The starting design was a 113-residue nanobody (VHH) modelled against a protein-tyrosine-phosphatase from Neptunomonas. No experimental data were involved, so all structures and binding effects are computed predictions.

Target sequence: MLRRIFEKVLKSEPESKVLVVCMENICRSPMAEGALKRQLELAGVGTRVKVESAGVIVSAPRSLPDVRAVSVSQTWNIDIRKVRSRKISTEDFFDYDYILAADQPVLNKLIAIKPANAHAVLSLFLTFAGNNEHADLPDPYFGTRAGFETIMDLIGGAAPSIVDRIVQEKLTPKG

Starting nanobody: QVQLQESGGGLVQAGGSLRLSCAASGNTVSLLNIGWYRQAPGKEREFVAAIRILYEDLYADSVKGRFTISRDNAKNTVYLQMNSLKPEDTAVYYCASGPGRYWGQGTQVTVSS

Predicted starting complex, target first:
């Protein structure tokens, strides 16, 4: 009885965890969280990898995603309306295998605050995907809807490669 | 919670200058991304300029070279210096931070021809 309960709890735990980080956690990282979740579901591994998002400087915690981010994500059949903004914590560097930054300024901040004994892999989101043409997801906040559409294209194009890499590196083969 | 208060608007002739102030409370301006927006009668609110953490300042094409955004940490205030003003700059000017959630009353700028 107890052994079977313990084994069931272990099987329900994700085998890997990914955190996507932008500045405020209202535009780029909620969109990326949603895209990665959808890609994991399509790959049949949605319960084996946990995805969340956070921000490095969050002036209004628990904020809804930007309405333009929500709208553009919906055109990709991605629902981010339940995401609430939060600041990255010290514990995240121990809890997550991968912490993927939207752009270089965010990555630099993450490198600066990462504890020396934390093993989280820090990378740019697009670099992790193997994108050789673009290093950064530009901040769309002060622009128009077209900027959000451009970001969604980059995120959506990168998501399959990111998921493939996580599966290869972290997931145990089934059978 | 951050609160922002605009001031410094007024009536000015074309070619003149004004400096708008966005005073912050509840947080320090050095930790905020603060944007200026404007809304003319019958038009949608549009972006003007922003001062950002970790990133360079942004300007709308229509104001680039004429407007300058800056920060005074000692006064916890962001400024928008508006030079070479045109009648098309006539609008209510707002500052906002974060998700753009704190639209105050704004400050009226009227540029006469």
């Amino acid at each position: 009885m107890l052994r079977r309960i313990f084994e069931k709890v272990l099987k329900s735990e994700p085998e890997s965890k990914v955190l996507v980080v932008c500045m405020e956690n209202i535009c780029r990282s909620p969109m990326a969280e949603g895209a990665l979740k959808r890609q994991l579901e399509l790959a049949g591994v949605g319960t084996r990898v946990k995805v969340e998002s956070a921000g490095v400087i969050v002036s209004a915690p628990r904020s809804l995603p930007d309405v333009r981010a929500v709208s553009v994500s919906q055109t990709w059949n991605i629902d981010i309306r339940k995401v609430r903004s939060r600041k990255i914590s010290t514990e995240d560097f121990f809890d997550y295998d991968y912490i993927l930054a939207a752009d270089q300024p965010v990555l630099n901040k993450l490198i600066a605050i990462k504890p020396a004994n934390a093993h989280a892999v820090l990378s740019l989101f697009l670099t992790f995907a193997g994108n050789n043409e673009h290093a950064d997801l530009p901040d769309p906040y002060f622009g128009t809807r077209a900027g959000f559409e451009t970001i969604m294209d980059l995120i959506g194009g990168a998501a399959p490669s990111i998921v493939d890499r996580i599966v290869q590196e972290k997931l145990t083969p089934k059978g | 919670q951050v609160q922002l208060q605009e001031s410094g608007g007024g009536l000015v002739q074309a070619g003149g200058s004004l400096r708008l102030s966005c005073a912050a409370s509840g947080n320090t301006v050095s930790l905020l991304n603060i944007g200026w927006y404007r809304q003319a009668p019958g038009k949608e609110r549009e972006f003007v300029a922003a001062i950002r953490i970790l990133y360079e300042d942004l300007y709308a094409d229509s104001v680039k070279g004429r407007f300058t955004i800056s920060r005074d940490n000692a006064k916890n205030t962001v400024y928008l210096q508006m030079n070479s003003l045109k009648p098309e700059d006539t609008a209510v000017y707002y500052c906002a931070s974060g998700p753009g959630r704190y639209w105050g009353q704004g400050t009226q700028v009227t540029v006469s021809s």

Numbering runs sequentially along each chain. The nanobody's framework residues Tyr37 and Phe47, together with CDR2 residues Ala50, Arg52 and Leu58, surrounded target Phe142. Also in CDR2, Ile53, Leu54 and Tyr55 covered target Ile57, Met23 and Pro105, while CDR3 met loops bearing target Ile26, Ser63 and Tyr141. Each trial was compared with the baseline, the best design up to that point. All substituted residues belong to the nanobody, and their contact partners to the target.

Trial 1 introduced Gly35Ser + Ala50Gln + Pro99Thr. Gly35 (CDR1) had grazed Phe142, Ala50 had packed against it, and Pro99 (CDR3) had touched Ile26, Ala60 and Ser63. The variant underperformed heavily in silico and could not be placed reliably. Larger polar groups may have crowded Phe142, although no substitution was tested alone.

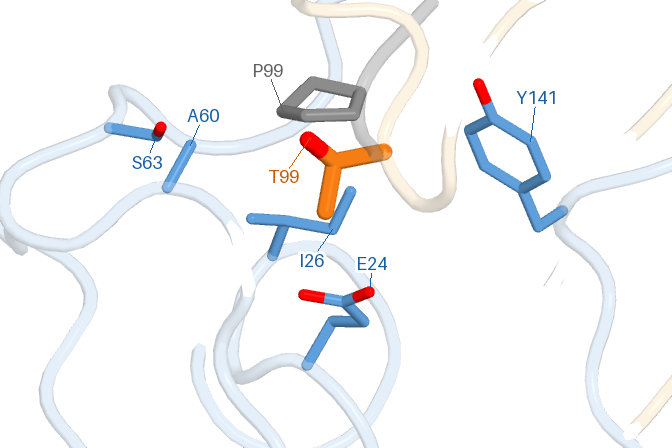
Pro99Thr overlaid on the earlier pose, with the old side chain gray, the new one orange, and target Glu24, Ile26, Ala60, Ser63 and Tyr141 blue. These views use one predicted model apiece and draw its polar contacts as dashes; the text counts only contacts that most of the models share.

Trial 2 made Arg52Leu + Ile53Leu in CDR2, where the original residues lay against Phe142 and Ile57, respectively. It came out far behind in the prediction, with no dependable binding geometry. Leucine is greasy enough for both partners, so its shape, or the loss of arginine's reach and charge, may have mattered.

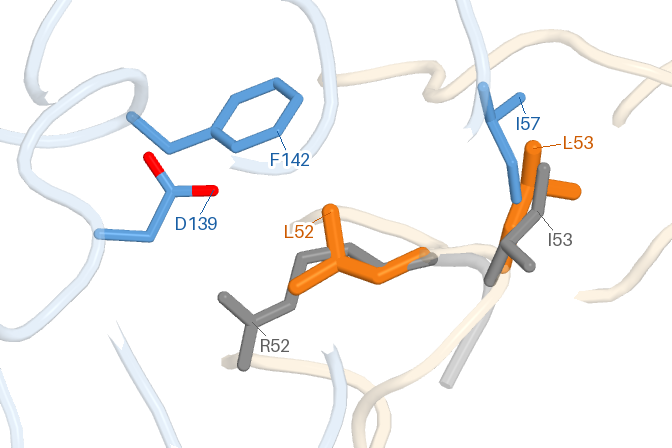
Arg52Leu and Ile53Leu with target Ile57, Asp139 and Phe142.

Trial 3 combined Val29Asp + Ser30Ala + Ile53Ala. The two CDR1 residues had lacked steady contacts, whereas Ile53 had rested on Ile57. This variant outperformed the start by a wide margin in silico and became the baseline. Asp29 formed a salt bridge with Lys87, Ala30 brushed Ser59, and Ala53 still reached Ile57. Leu32 and Leu54 gained packing on Ile57, and Asn33 on Met23, although Gly98 lost a backbone hydrogen bond to Tyr141. The new charge pair and a closer fit around the smaller alanine could both have contributed.

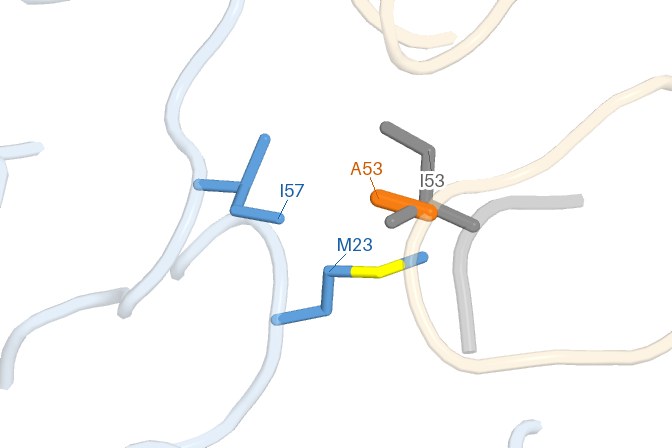
Ile53Ala with target Met23 and Ile57.

Trial 4 tested Tyr55Gln + Gly100Asp. Tyr55 had packed against Met23, Asp103 and Pro105 and hydrogen-bonded to Arg28 and Asp103; the backbone of Gly100 (CDR3) had bonded to Tyr141. The pair was predicted to be very harmful, and the complex was left poorly defined. Glutamine can form hydrogen bonds but lacks tyrosine's broad ring, while aspartate may have restricted a turn that relied on glycine's flexibility.

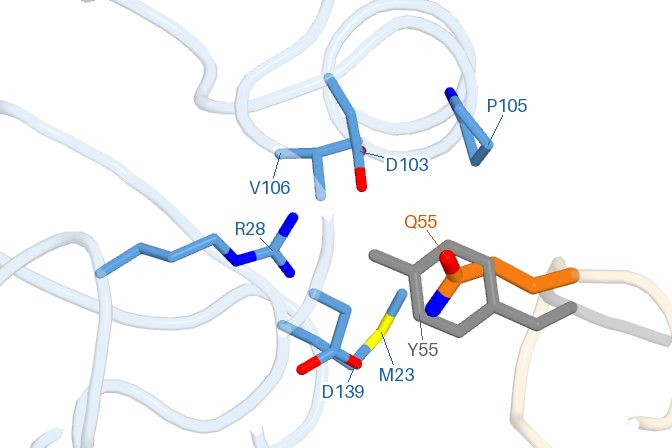
Tyr55Gln with target Met23, Arg28, Asp103, Pro105, Val106 and Asp139.

In trial 5, the substitutions were Leu31Ile + Pro99Thr. Leu31 (CDR1) had no regular partner, and Pro99 now lay against Glu24, Ile26 and Tyr141, with a backbone hydrogen bond to the last. The variant came out ahead in the prediction and was carried forward. Ile31 stayed clear of the target, while Thr99 packed on Glu24, Ile26, Ala60 and Ser63 and hydrogen-bonded to Ser63. Arg101 traded its bond to Ser63 for one to the Arg62 backbone. Threonine's methyl and hydroxyl plausibly suited this partly polar patch, suggesting that trial 1 had suffered from its other substitutions or its different background.

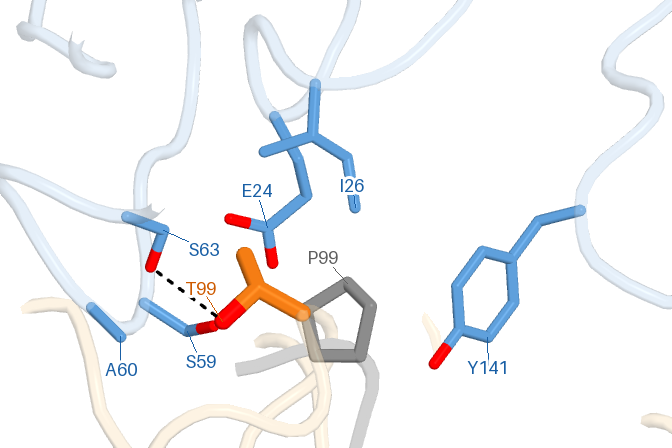
Pro99Thr with target Glu24, Ile26, Ser59, Ala60, Ser63 and Tyr141.

Trial 6 applied Leu32Ser + Leu54Phe + Leu58Ile. Leu32 had contacted Ile57; Leu54 had sat among Met23, Ile57, Pro105 and Val106; and Leu58 had flanked Phe142. The combination underperformed in silico. Ser32 made only glancing contact with Ile57, Phe54 exchanged Val106 for Lys109, and Ile58 stayed on Phe142. Asn33 and Arg52 both left Met23. Thinner hydrophobic cover over Ile57 and an awkward fit of the ring were possible causes.

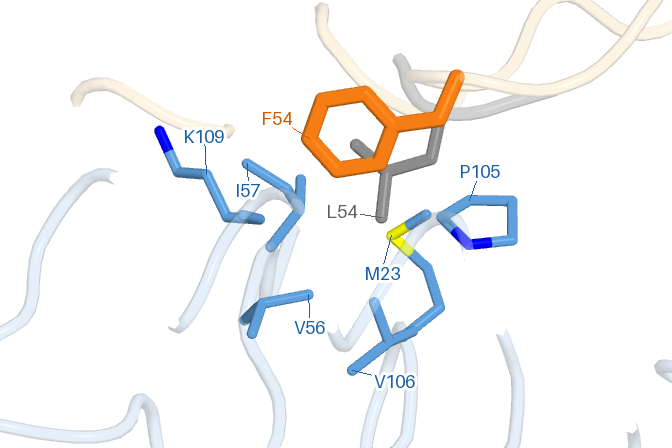
Leu54Phe with target Met23, Val56, Ile57, Pro105, Val106 and Lys109.

Trial 7 brought Thr28Pro + Leu32Met into CDR1, where Thr28 had made no lasting contact and Leu32 had leaned on Ile57. The pair was predicted to be helpful and entered the baseline. Pro28 likewise had no stable partner, Met32 kept the Ile57 contact, and Arg52 lost its packing on Met23. These contacts did not explain the gain; proline may have stiffened the loop, or flexible methionine may have fitted more closely.

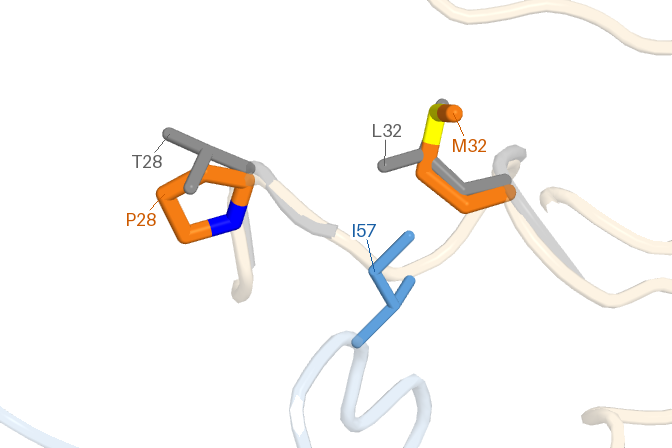
Thr28Pro and Leu32Met with target Ile57.

Trial 8 paired Ala53Val + Tyr55Gln. Ala53 had touched Ile57, and Tyr55 had by now added Asp139 to its partners. The prediction put this variant far behind, without a trustworthy pose. Removing the tyrosine ring was again a likely cause, and valine may have restored unwelcome bulk beside Ile57.

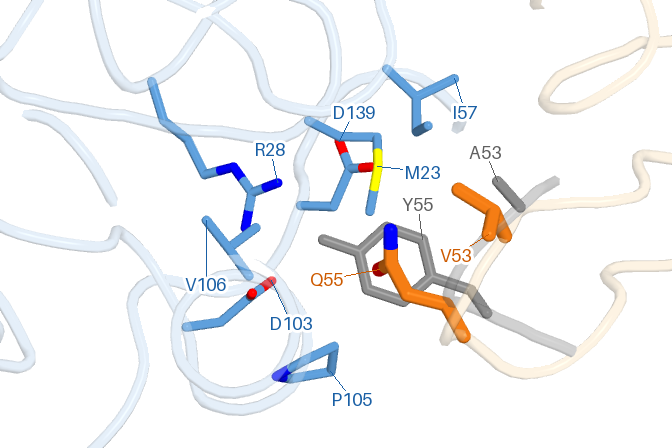
Ala53Val and Tyr55Gln with target Met23, Arg28, Ile57, Asp103, Pro105, Val106 and Asp139.

Trial 9 comprised Asn33Gln + Leu54Ile + Tyr55Arg. Asn33 (CDR1) had packed on Met23 and Glu24 and hydrogen-bonded to Glu24 and the Ile57 backbone, while Leu54 and Tyr55 had shared Met23 and Pro105. The set was predicted to be strongly harmful. Gln33 and Ile54 both lost Ile57. Arg55 formed a salt bridge with Asp103, but gave up tyrosine's packing and brought positive charge close to Arg28, which probably offset that attraction.

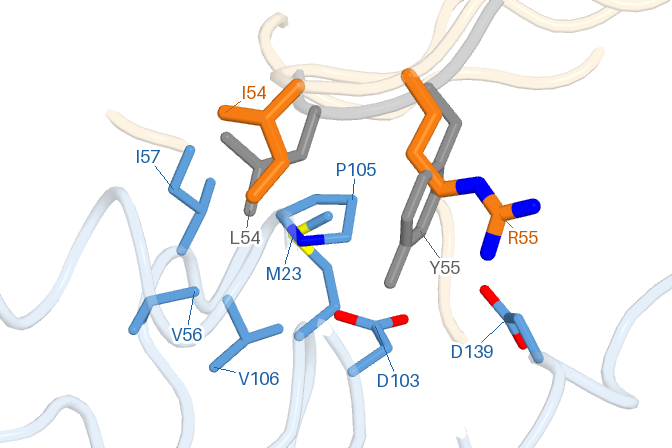
Leu54Ile and Tyr55Arg with target Met23, Val56, Ile57, Asp103, Pro105, Val106 and Asp139.

Trial 10 used Ala30Asn + Leu54Ile + Tyr55Leu. Ala30 had only skimmed Ser59, whereas Leu54 had filled the hydrophobic patch and Tyr55 had linked Arg28 and Asp103. The variant greatly underperformed in silico, and its placement was uncertain. Leucine cannot supply tyrosine's side-chain hydrogen bonds, so hydrophobicity alone may have been insufficient at position 55.

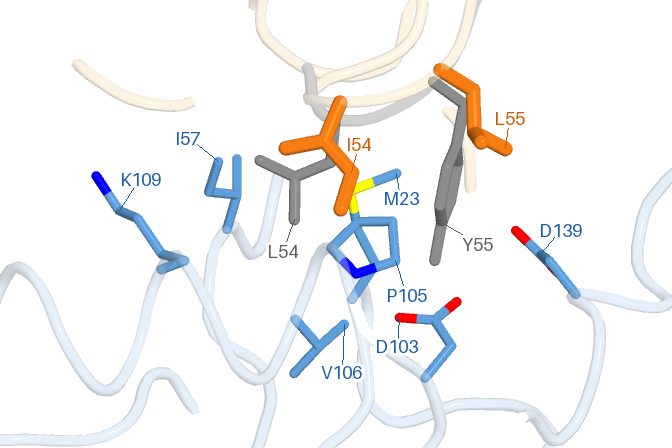
Leu54Ile and Tyr55Leu overlaid on the earlier pose, with target Met23, Ile57, Asp103, Pro105, Val106, Lys109 and Asp139.

For trial 11, Leu54His + Thr99Arg replaced the leucine lying between Ile57 and Pro105 and the threonine bonded to Ser63. The design came out behind in the prediction. His54 only brushed Met23, Ile57 and Pro105. Arg99 gained a salt bridge with Asp139 and a backbone bond to Tyr141, but left Ser63 and approached the like-charged Arg28. Looser packing and repulsion seemingly outweighed the new interactions.

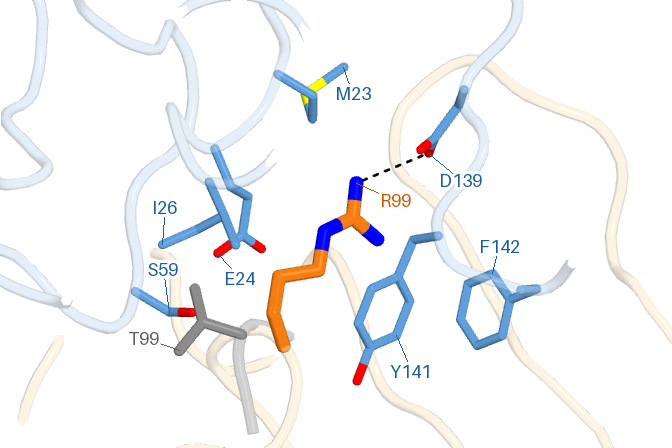
Thr99Arg with target Met23, Glu24, Ile26, Ser59, Asp139, Tyr141 and Phe142.

Trial 12 examined Asn27Met + Gly100Arg + Tyr102Phe. Asn27 (CDR1) had hydrogen-bonded to the backbone of Val58 and Ser59 and packed on Pro61. In CDR3, Gly100 had lightly touched Tyr141, and Tyr102 had rested on Ala60. These changes were predicted to be very harmful. Met27 retained Pro61 but lost both bonds, and Asp29 lost its own to Val58. Phe102 kept Ala60, while Arg100 engaged Tyr141 but came near Arg68. Both the weakened hold on the target loop and charge repulsion may have counted.

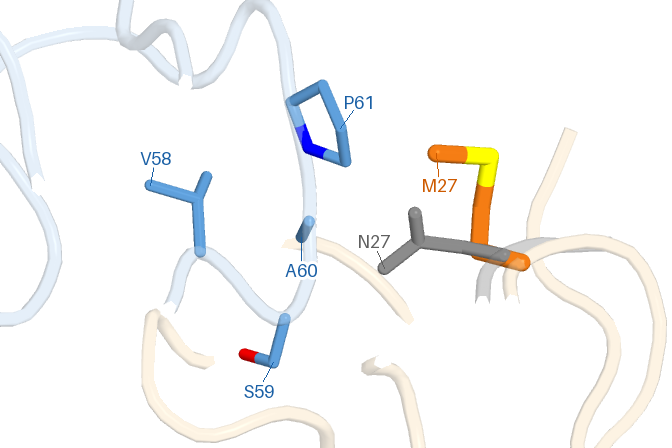
Asn27Met with target Val58, Ser59, Ala60 and Pro61.

Trial 13 made Arg52Gly + Gly98Ala + Thr99Ala. Arg52 had packed on Phe142, the Gly98 backbone had bonded to Ser59 and Tyr141, and Thr99 had engaged Glu24, Ile26 and Ser63. In silico, the variant underperformed severely. Gly52 left Phe142, Ala98 merely skirted Ser59 and Ala60, and Ala99 packed only on Tyr141. Two side chains had been shortened, and the added methyl at position 98 may have displaced the CDR3 backbone.

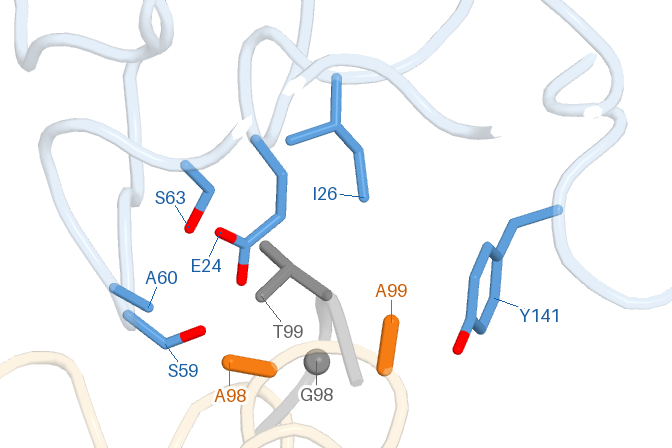
Gly98Ala and Thr99Ala with target Glu24, Ile26, Ser59, Ala60, Ser63 and Tyr141.

Trial 14 introduced Asp29Glu + Leu54Met + Tyr102Ile. Asp29 had contacted Ile57, Lys87 and the Val58 backbone; Leu54 had touched Met23, Ile57, Pro105 and Val106; and Tyr102 had covered Ala60. It came out far behind in the prediction. Glu29 preserved the salt bridge but not the Val58 hydrogen bond, Met54 swapped Ile57 and Val106 for Lys109, and Ile102 remained on Ala60. Asn33 and Ala53 also lost Ile57 contacts. Despite new CDR3 hydrogen bonds, the longer side chains appeared to loosen the fit around Ile57.

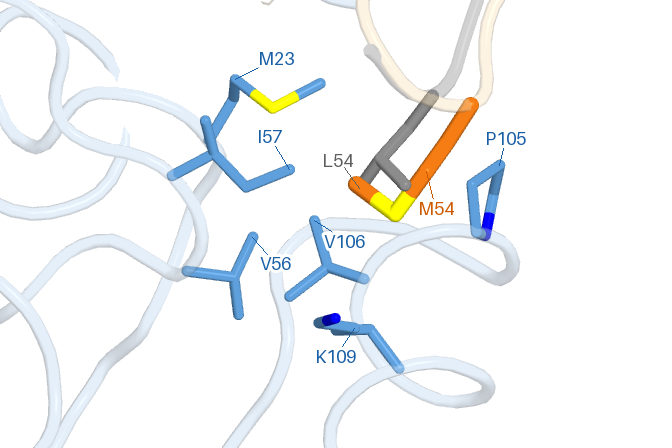
Leu54Met with target Met23, Val56, Ile57, Pro105, Val106 and Lys109.

Trial 15 tested Tyr55Arg + Leu58Phe, replacing the tyrosine bonded to Arg28 and Asp103 and a leucine beside Phe142. The pair was predicted to be highly harmful. Phe58 maintained the Phe142 contact, and Arg55 touched Pro105 and paired with Asp103, but again sat close to Arg28 and lost Met23. As in trial 9, arginine seemed poorly suited to a site carrying both charges.

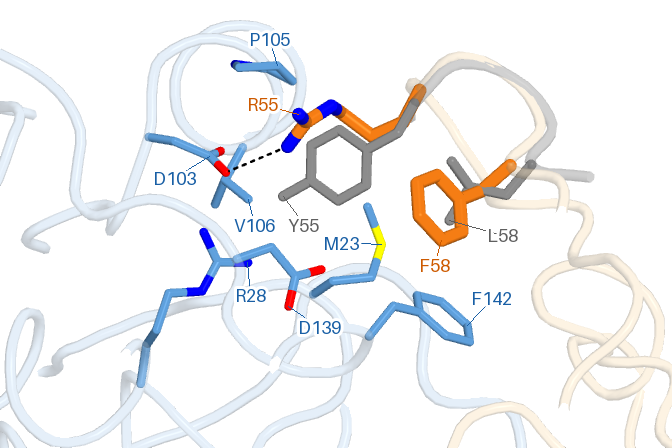
Tyr55Arg and Leu58Phe with target Met23, Arg28, Asp103, Pro105, Val106, Asp139 and Phe142.

The best design overall was that of trial 7, carrying Thr28Pro + Val29Asp + Ser30Ala + Leu31Ile + Leu32Met + Ile53Ala + Pro99Thr. It far outperformed the start in silico, and its interface was predicted with confidence.

Final nanobody: QVQLQESGGGLVQAGGSLRLSCAASGNPDAIMNIGWYRQAPGKEREFVAAIRALYEDLYADSVKGRFTISRDNAKNTVYLQMNSLKPEDTAVYYCASGTGRYWGQGTQVTVSS

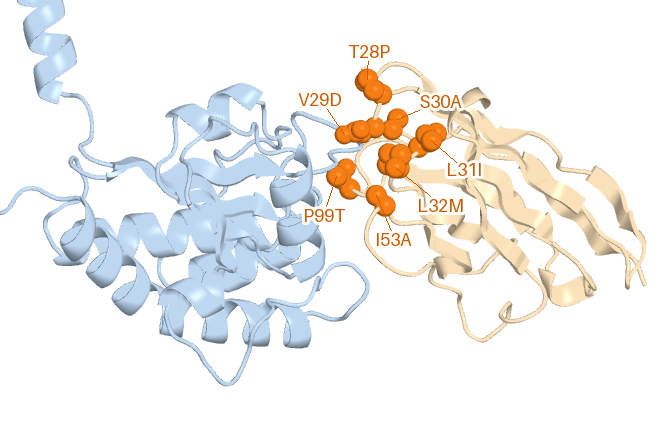
The final complex, with the target pale blue, the nanobody pale orange, and side chains differing from the start as orange spheres.

Although substitutions were always tested in groups, the predictions favored a consistent pattern. In CDR2, they preferred tyrosine at 55, offering a ring to target Met23 and Pro105 and hydrogen bonds to Arg28 and Asp103. They also favored leucine at 54, a small residue at 53 and a hydrophobic one at 32, together covering target Ile57. Short polar side chains (Asn27, Asp29 and Asn33) suited the target backbone from Ile57 to Ser59, with Asp29 also pairing with Lys87. Phe47, Ala50, Arg52 and Leu58 enclosed target Phe142, while glycine at 98 and threonine at 99 held CDR3 against Ser59, Tyr141 and Ser63. The predictions disfavored variants that replaced Arg52, Leu54 or Tyr55, lengthened the polar CDR1 side chains, or placed positive charge near target Arg28 or Arg68, even when a new salt bridge or hydrogen bond formed.